User: The target is the ATP synthase F1 complex delta/epsilon subunit N-terminal domain-containing protein from Candidatus Amesbacteria.

Target sequence: MAKLALQVEVRSRQGLMFEGELFALSSFNKTGPFDVLPTHTNFITMIKDKLTLRRQDGRTEEINVADGVMMVEGNKVKVFLGITKT

Starting antibody Fv: VH: QVQLVQSGAEVKKPGASVKVSCKASGYIFLNYFIHWVRQAPGQGLEWMGRIIPQNNLIKYAPRLQDRVTMTRDTSTSTVYMELSSLRSEDTAVYYCASELVHYDYWGQGTTVTVSS VL: DVVMTQSPLSLPVTLGQPASISCKSSQSLLNKNGNSSLNWFQQRPGQSPRRLIYQVSYRSPGVPDRFSGSGSGTDFTLKISRVEAEDVGVYYCLQDSYYPLLFGQGTRLEIK

Co-folded model of the target and the binder:
């Protein structure tokens, strides 16, 4: 069975917030809640409200999101938080 | 459509074991966690443990860890919960539940009755 | 273990009126980012449970907007703005910040 992991990087204006492997990454966009898993189709979306990091051992961590962008390419995910200056 | 279908009701004597199955369909089995939760008659919900089908990592409730075993069969999209050394206090409805952050799906429940 | 205590345990409500259920944890559920992992479940008579609220305040898909959750740390509340007949059942809070996962003892909601 192939290894199923997202390779995730989360950054803010102040620098790197998270880098590593995750089971899943979950958030909200304009159409509602969504999840990213290792076999997800490539896409880019604005995100809001919360970003939930699900680790391979089942633990979760939540990061508050005022605004941000998530970019998914294969199993790689990049997230930039705090993209709007106000 | 997502379904979790559990095996049928069981009647057991004290000291025996019971194995309950939970077959998933309508979603990708490896993408979700599976929890087991039981409910004694007239009582609340008790979490028994959680299995991650993708990597077979398991966390048991400490009260039950000496008697409960959770397994999965990825070829049939099925998880199993086995409880040994049964007591009358184990009489309950046993539920499996599939979960990821925004979503949960529950089996119909399996009644296990332990009586002499 | 993190003990979850609900109040009231029995809640008779007039149809169309609001309802409120409290859940308190024996330890703070705050993580390092100021978030808590607190869920609310509904069990209608004769049915399996279903999740209504996750991460304190987010409704699960398909849950009517008359349900809302709030709270932080140790004190959490589920509110129903206008109780309908289909809301009869038992409501449970659940923390999943720490293992083992522990449910509150349940609140039975009835129409009086």
């Amino acid at each position: 069975m192939a290894k199923l992991a997202l390779q995730v990087e989360v950054r803010s204006r102040q620098g790197l917030m998270f880098e590593g492997e995750l089971f899943a990454l979950s958030s909200f966009n304009k159409t509602g809640p969504f999840d990213v898993l290792p076999t997800h189709t490539n896409f880019i979306t604005m995100i809001k409200d919360k970003l939930t990091l699900r680790r391979q051992d089942g633990r979760t961590e939540e990061i508050n999101v005022a605004d941000g962008v998530m970019m998914v390419e294969g199993n790689k995910v990049k997230v930039f938080l705090g993209i709007t200056k106000t | 459509q997502v379904q979790l279908v559990q095996s049928g009701a069981e009647v057991k004597k004290p000291g025996a074991s019971v194995k309950v199955s939970c077959k998933a369909s309508g979603y990708i089995f490896l993408n979700y966690f599976i929890h087991w939760v039981r409910q004694a008659p007239g009582q609340g919900l008790e979490w028994m443990g959680r299995i991650i089908p993708q990597n077979n990592l398991i966390k048991y409730a400490p009260r039950l860890q000496d008697r409960v075993t959770m397994t999965r069969d990825t070829s049939t999209s099925t998880v199993y919960m086995e409880l040994s050394s049964l007591r009358s206090e184990d009489t309950a409805v046993y539920y499996c539940a599939s979960e990821l952050v925004h979503y949960d799906y529950w089996g119909q429940g399996t009644t296990v009755t332990v009586s002499s | 273990d993190v003990v979850m205590t609900q109040s009231p345990l029995s809640l008779p409500v007039t149809l169309g009126q609001p309802a409120s259920i409290s859940c308190k944890s024996s330890q703070s559920l705050l993580n390092k980012n100021g978030n808590s992992s607190l869920n609310w479940f509904q069990q209608r008579p004769g049915q399996s449970p279903r999740r209504l609220i996750y991460q304190v305040s987010y409704r699960s898909p398909g849950v009517p907007d008359r349900f809302s959750g709030s709270g932080s740390g140790t004190d959490f509340t589920l509110k129903i703005s206008r109780v309908e007949a289909e809301d009869v059942g038992v409501y449970y809070c659940l923390q999943d910040s720490y293992y083992p996962l522990l449910f509150g003892q349940g609140t039975r909601l009835e129409i009086k």

Advisor: All structures and binding changes here are computed rather than measured, reflecting how a structure prediction model rates each variant's interface.

User: With each chain numbered sequentially, antibody residues marked H: (heavy) or L: (light) and target residues unprefixed, what does L:N33S/L:Y54H do? L:Asn33 hydrogen-bonds to Glu61 and the Glu62 backbone, and L:Tyr54 rests against Phe28.

Advisor: Computed binding goes down. L:Ser33 keeps the backbone bond but misses Glu61, L:His54 only grazes Phe28, and nearby L:Asn35 loses its bond to Lys50. Either smaller side chain could be responsible.

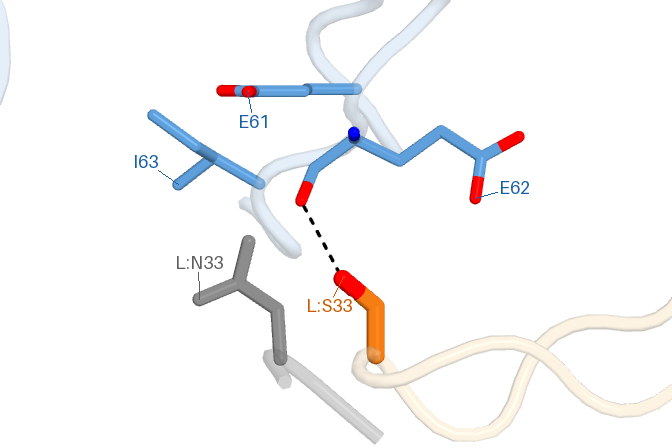
L:N33S near Glu61 and Glu62, with the old side chain gray, the new one orange and target residues blue. Each close-up shows one of several predicted models, with close polar atoms joined by dashes; only those that persist from model to model count as bonds in the text.

User: What about H:H102V in CDR-H3? The histidine contacts Ser26, Phe28, Pro33 and Phe34, and hydrogen-bonds to the Ser27 and Phe34 backbones.

Advisor: Predicted affinity holds about level, so the starting design remains the running best. Valine lies against Pro33, Phe34 and Asp35, suggesting that nonpolar contact can stand in for those hydrogen bonds.

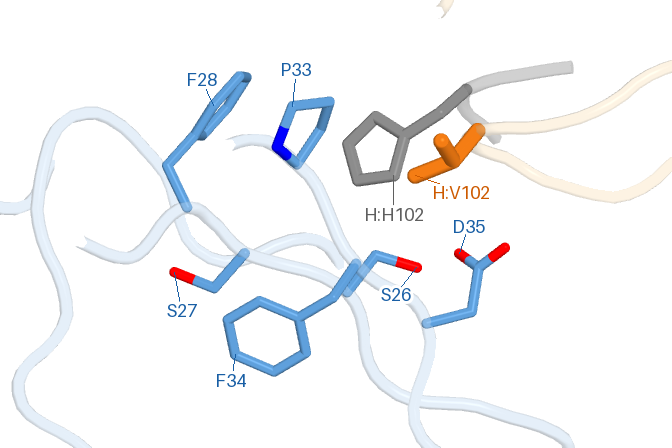
H:H102V among Ser26, Phe28, Pro33, Phe34 and Asp35.

User: How does H:Q54L/L:Y54F fare? H:Gln54 leans on Phe23, and L:Tyr54 on Phe28.

Advisor: It is computed to be strongly unfavorable. No reliable bound arrangement emerges, so contacts cannot explain it. Both substitutions remove polar groups, which may matter even beside aromatic target residues.

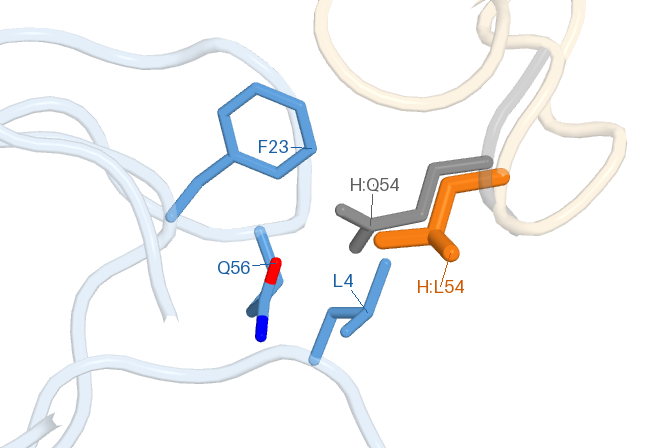
H:Q54L with Leu4, Phe23 and Gln56.

User: And H:I52L, where the isoleucine sits against Asp57?

Advisor: Predicted affinity falls sharply, and the antibody's placement becomes uncertain. Leucine matches isoleucine in size and hydrophobicity, so the position of the branch probably matters for this part of CDR-H2.

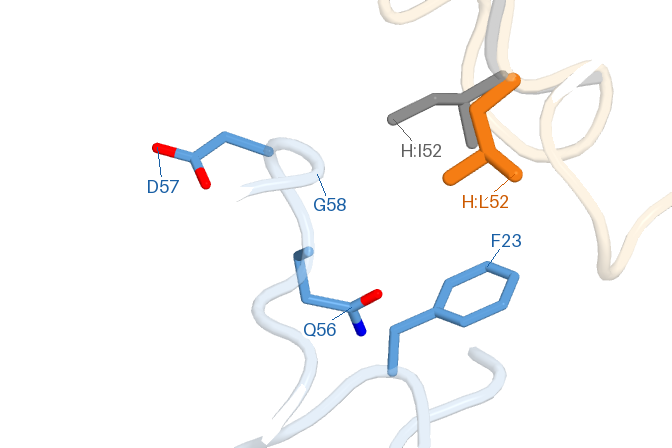
H:I52L laid onto the earlier design's pose, near Phe23, Gln56 and Asp57.

User: What happens with H:N31L/L:N31D? H:Asn31 contacts Leu37, while L:Asn31 just brushes Glu62.

Advisor: The pair is computed to be unfavorable. H:Leu31 meets Pro38 instead of Leu37, and L:Asp31 stays marginal at Glu62. Elsewhere, H:His102 trades Ser27 and Phe28 for Asp35, and L:Asn33 loses Glu61, so a shift across the interface may be the cost.

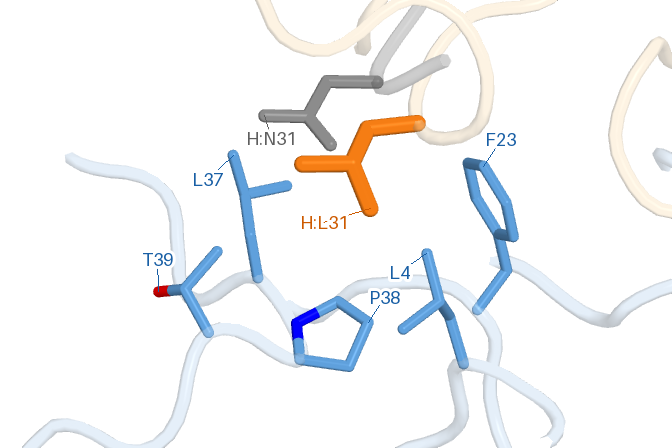
H:N31L beside Phe23, Leu37 and Pro38.

User: What of H:V101E/L:N33D? H:Val101 nestles against Ser26 and Thr52, and L:Asn33 bonds to Glu61 and the Glu62 backbone.

Advisor: Computed binding goes down steeply, leaving no trustworthy complex. Both substitutions add negative charge facing a surface that carries Asp35, Glu61 and Glu62, so repulsion is plausible, though this variant cannot separate the two.

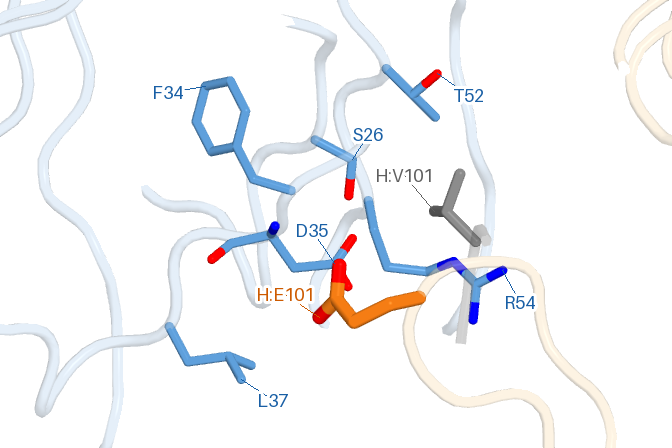
H:V101E laid onto the earlier design's pose, near Ser26, Asp35, Thr52 and Arg54.

User: How about H:L30S/H:F33V in CDR-H1? H:Leu30 skims Leu4 and Phe23, whereas H:Phe33 presses against Phe23, Arg54 and Gly58.

Advisor: This variant is computed to be highly unfavorable, with no settled binding mode. Valine may be too short to reach Phe23 and Arg54, although the serine could also contribute.

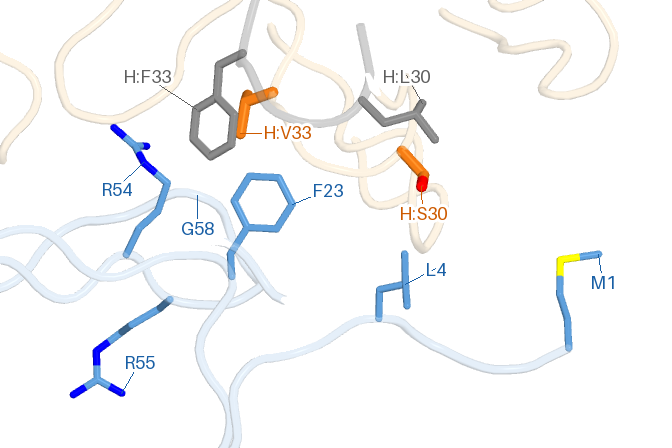
H:L30S/H:F33V with Leu4, Phe23, Arg54 and Gly58.

User: What does H:Q54S/H:L100W do? H:Gln54 touches Phe23, and H:Leu100 in CDR-H3 lies against Asp35 and Leu37.

Advisor: Computed binding goes down a long way, and the complex is too uncertain to show new contacts. Tryptophan may be too bulky for the space beside Asp35, or serine too short to replace the glutamine.

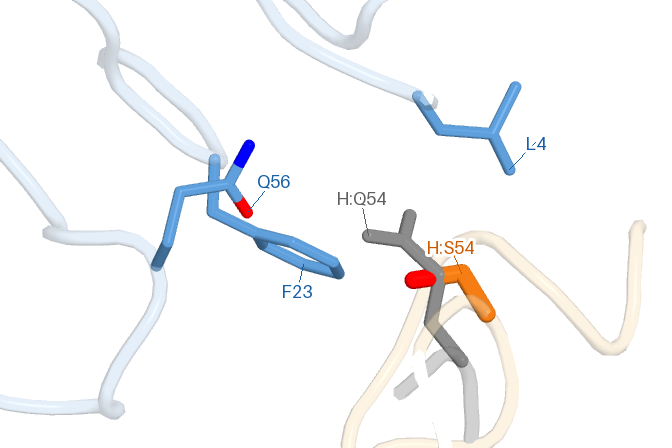
H:Q54S near Leu4, Phe23 and Gln56.

User: And H:F33V/H:I52L, replacing the phenylalanine on Phe23, Arg54 and Gly58 along with the isoleucine next to Asp57?

Advisor: Predicted affinity falls far below that of the running best, and the contacts cannot be read reliably. H:I52L already causes a large drop alone, so this says little about the valine.

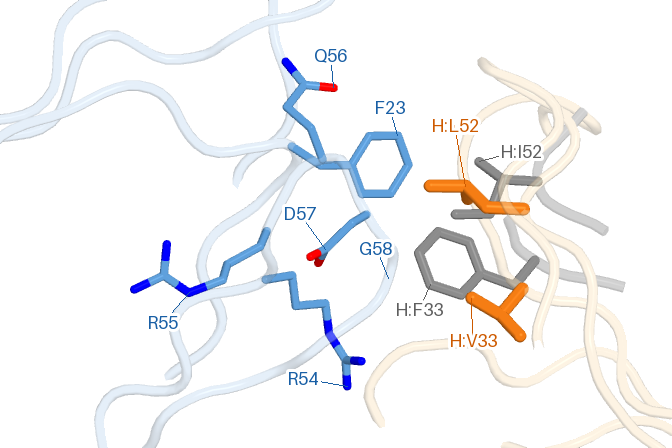
H:F33V/H:I52L beside Phe23, Arg54, Asp57 and Gly58.

User: How does H:I52V/L:Y54V compare? H:Ile52 contacts Asp57, and the framework residue L:Tyr54 contacts Phe28.

Advisor: It is computed to be unfavorable. H:Val52 only skims Phe23 and Gln56, L:Val54 has no lasting contact with the target, and H:His102 loses its Ser27 bond and its packing against Phe34. Valine keeps isoleucine's branch next to the backbone, which may be why a defined complex survives, but both new side chains seem too short for their former partners.

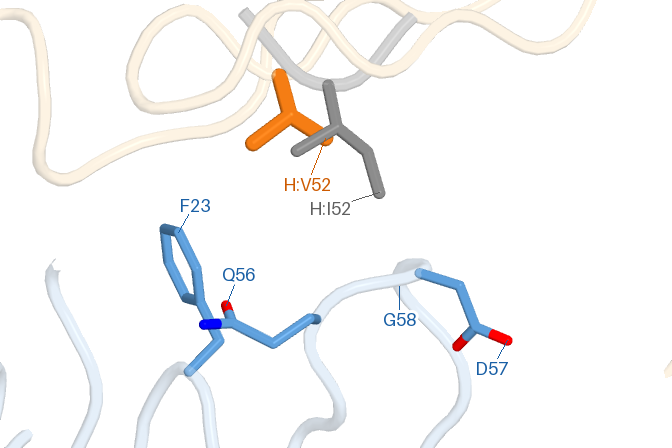
H:I52V near Phe23, Gln56 and Asp57.

User: What about H:Q54K alone, at the CDR-H2 glutamine that rests on Phe23?

Advisor: Predicted affinity falls steeply, with no dependable placement for the antibody. Lysine offers length but swaps a neutral amide for a charge. Together with the leucine and serine variants, this suggests that the position needs both glutamine's reach and its amide.

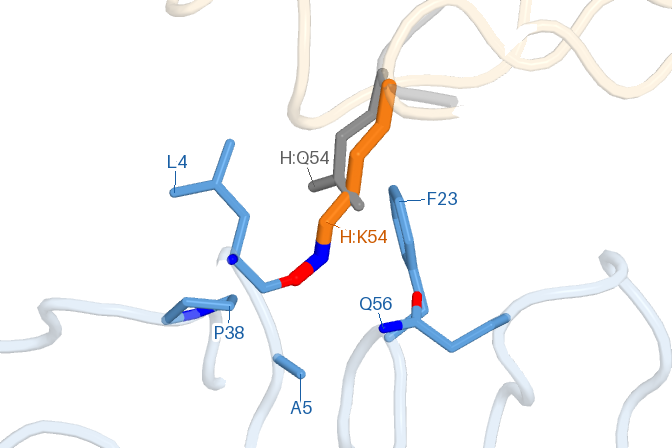
H:Q54K with Leu4, Phe23 and Gln56.

User: And L:N31D/L:S36R in CDR-L1? L:Asn31 grazes Glu62, while L:Ser36 has no regular partner on the target.

Advisor: The combination is computed to be very unfavorable, and no clear bound structure remains to explain why. A large, charged arginine might disturb the loop that presents L:Asn33 and L:Asn35, but the aspartate cannot be ruled out.

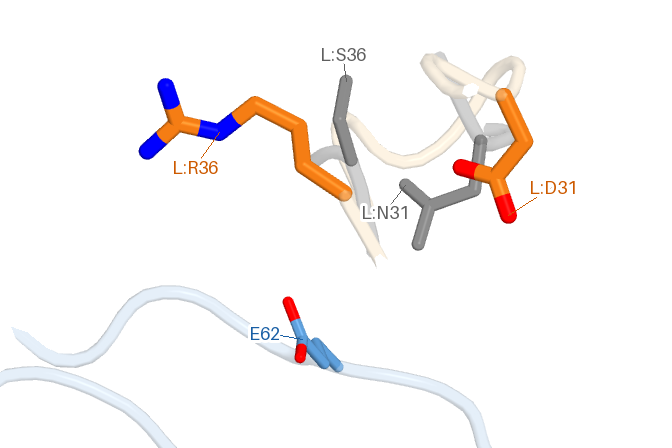
L:N31D/L:S36R near Glu62.

User: What happens with H:N31G/H:F33L? H:Asn31 sits on Leu37, and H:Phe33 on Phe23, Arg54 and Gly58.

Advisor: Predicted affinity rises, and this variant becomes the running best. H:Leu33 keeps Phe23 and Arg54, while H:Gly31 only brushes Phe23 and Leu37. H:Ile28 now meets Leu37 in place of H:Leu100, and H:Ile52 gains Phe23. The smaller residues may let their hydrophobic neighbors settle closer, with leucine retaining a reach that valine lacks, though neither substitution can be credited alone.

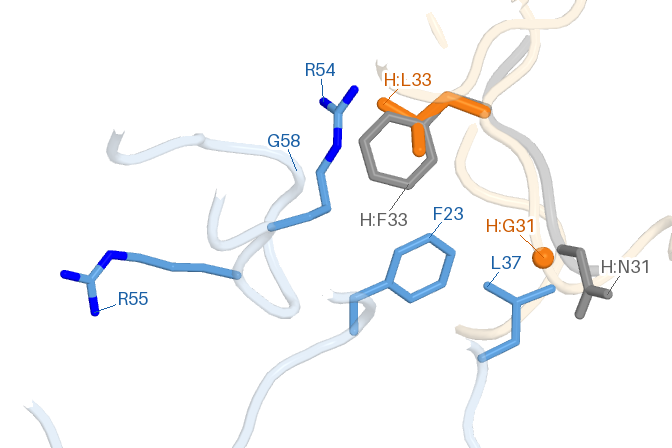
H:N31G/H:F33L among Phe23, Leu37, Arg54 and Gly58.

User: On that background, what does H:L100N do? The leucine now lies against just Asp35.

Advisor: Computed binding goes up, so the substitution joins the running best. H:Asn100 hydrogen-bonds to Asp35. With Leu37 covered by H:Ile28, a small hydrogen-bond donor probably suits the carboxylate better than a nonpolar side chain does.

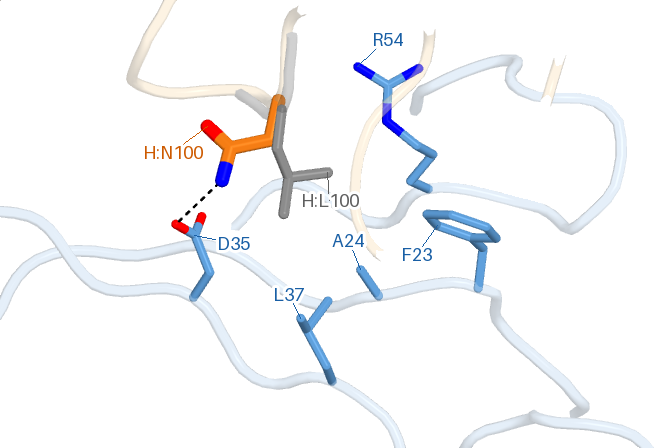
H:L100N beside Asp35, Leu37 and Arg54.

User: How about H:D104T/L:N31D? H:Asp104 makes no consistent target contact, and in the running best L:Asn31 hydrogen-bonds to Glu62.

Advisor: The pair is computed to be favorable, and both are carried forward. L:Asp31 gives up the hydrogen bond and only grazes Glu62, H:Thr104 stays off the target, and L:Lys32 gains packing against Glu61. These contacts hardly explain the result. Removing a charge from CDR-H3 may help indirectly, and since L:N31D also appears in unfavorable variants, its own contribution is unclear.

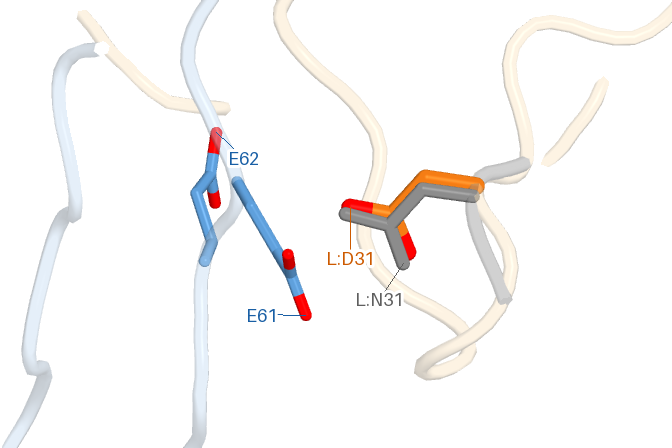
L:N31D near Glu61 and Glu62.

User: What of H:R50H/H:L57N in CDR-H2? H:Arg50 lightly touches Asp57, and H:Leu57 rests against it.

Advisor: Computed binding stays about the same, and the running best is unchanged. Each new residue meets Asp57 much as the old one does, and L:Tyr99 gains contact with Arg59. This edge of the interface seems to tolerate different chemistry.

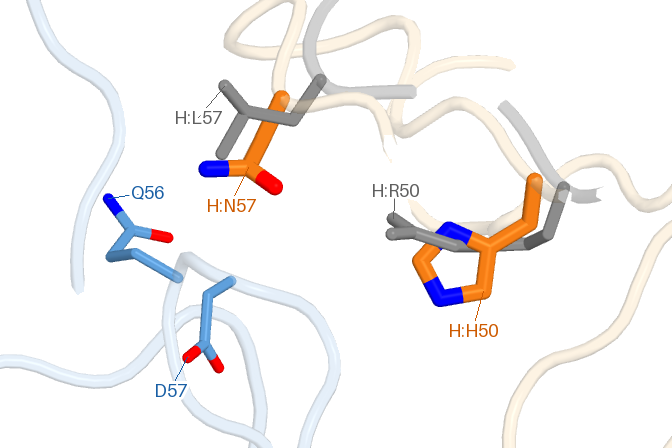
H:R50H/H:L57N with Gln56 and Asp57.

User: And H:N56G, at a CDR-H2 asparagine with no persistent target contact?

Advisor: Predicted affinity is essentially unchanged, so the substitution is not kept. Glycine likewise stays clear of the target, which probably explains the tolerance, and L:Lys32 loses its packing against Glu61 at no evident cost.

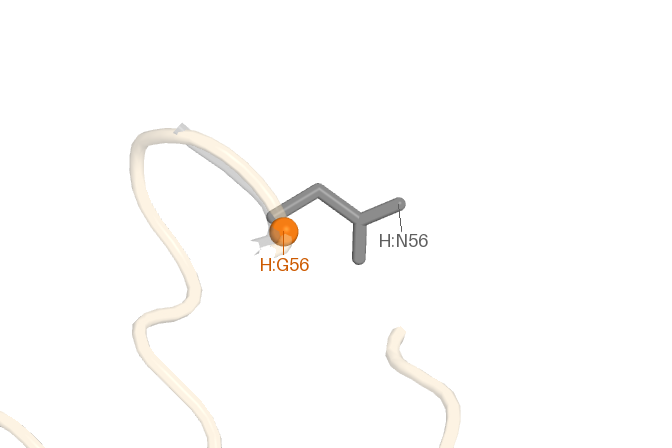
H:N56G, with no target residue close enough to be drawn.

User: Which design is best overall?

Advisor: It is the one carrying H:N31G/H:F33L/H:L100N/H:D104T/L:N31D. Its predicted affinity is far above that of the starting design, and its interface is modelled with confidence.

Final antibody Fv: VH: QVQLVQSGAEVKKPGASVKVSCKASGYIFLGYLIHWVRQAPGQGLEWMGRIIPQNNLIKYAPRLQDRVTMTRDTSTSTVYMELSSLRSEDTAVYYCASENVHYTYWGQGTTVTVSS VL: DVVMTQSPLSLPVTLGQPASISCKSSQSLLDKNGNSSLNWFQQRPGQSPRRLIYQVSYRSPGVPDRFSGSGSGTDFTLKISRVEAEDVGVYYCLQDSYYPLLFGQGTRLEIK

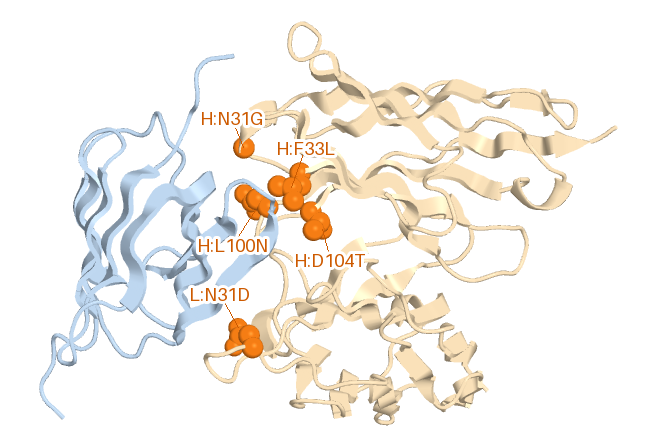
The whole final complex, with the target pale blue, the antibody pale orange and the side chains that differ from the start as orange spheres.

User: What does this target want from a binder?

Advisor: The predictions favor aliphatic side chains over Phe23 and Leu37: H:Leu33 and H:Ile52 on the first, and H:Ile28 on the second, with a glycine at H:31. H:Gln54 also covers Phe23 while hydrogen-bonding to the Leu4 backbone, and H:Asn55 bonds to the Gln56 backbone.

In CDR-H3, they favor an acid, H:Glu99, for a salt bridge with Arg54, a small donor, H:Asn100, for Asp35, and the compact H:Val101 against Ser26 and Thr52. Histidine and valine at H:102 serve about equally beside Pro33 and Phe34.

On the light chain, they favor positive charge and neutral amides along the acidic strand. L:Lys32 forms a salt bridge with Glu61, L:Asn33 bonds to Glu61 and the Glu62 backbone, and L:Asn35 to that backbone, Lys50 and Asn64. L:Gln55 bonds to Thr52, and the aromatic L:Tyr58 covers Phe28. Several of these positions, like H:Glu99, are never varied, so their importance is inferred from contacts alone.

The clearest substitutions to avoid are H:I52L and H:Q54K, each computed to be strongly unfavorable by itself. Paired variants argue, less decisively, against valine at H:33, tryptophan at H:100, acids at H:101 and L:33, and replacing L:Tyr54.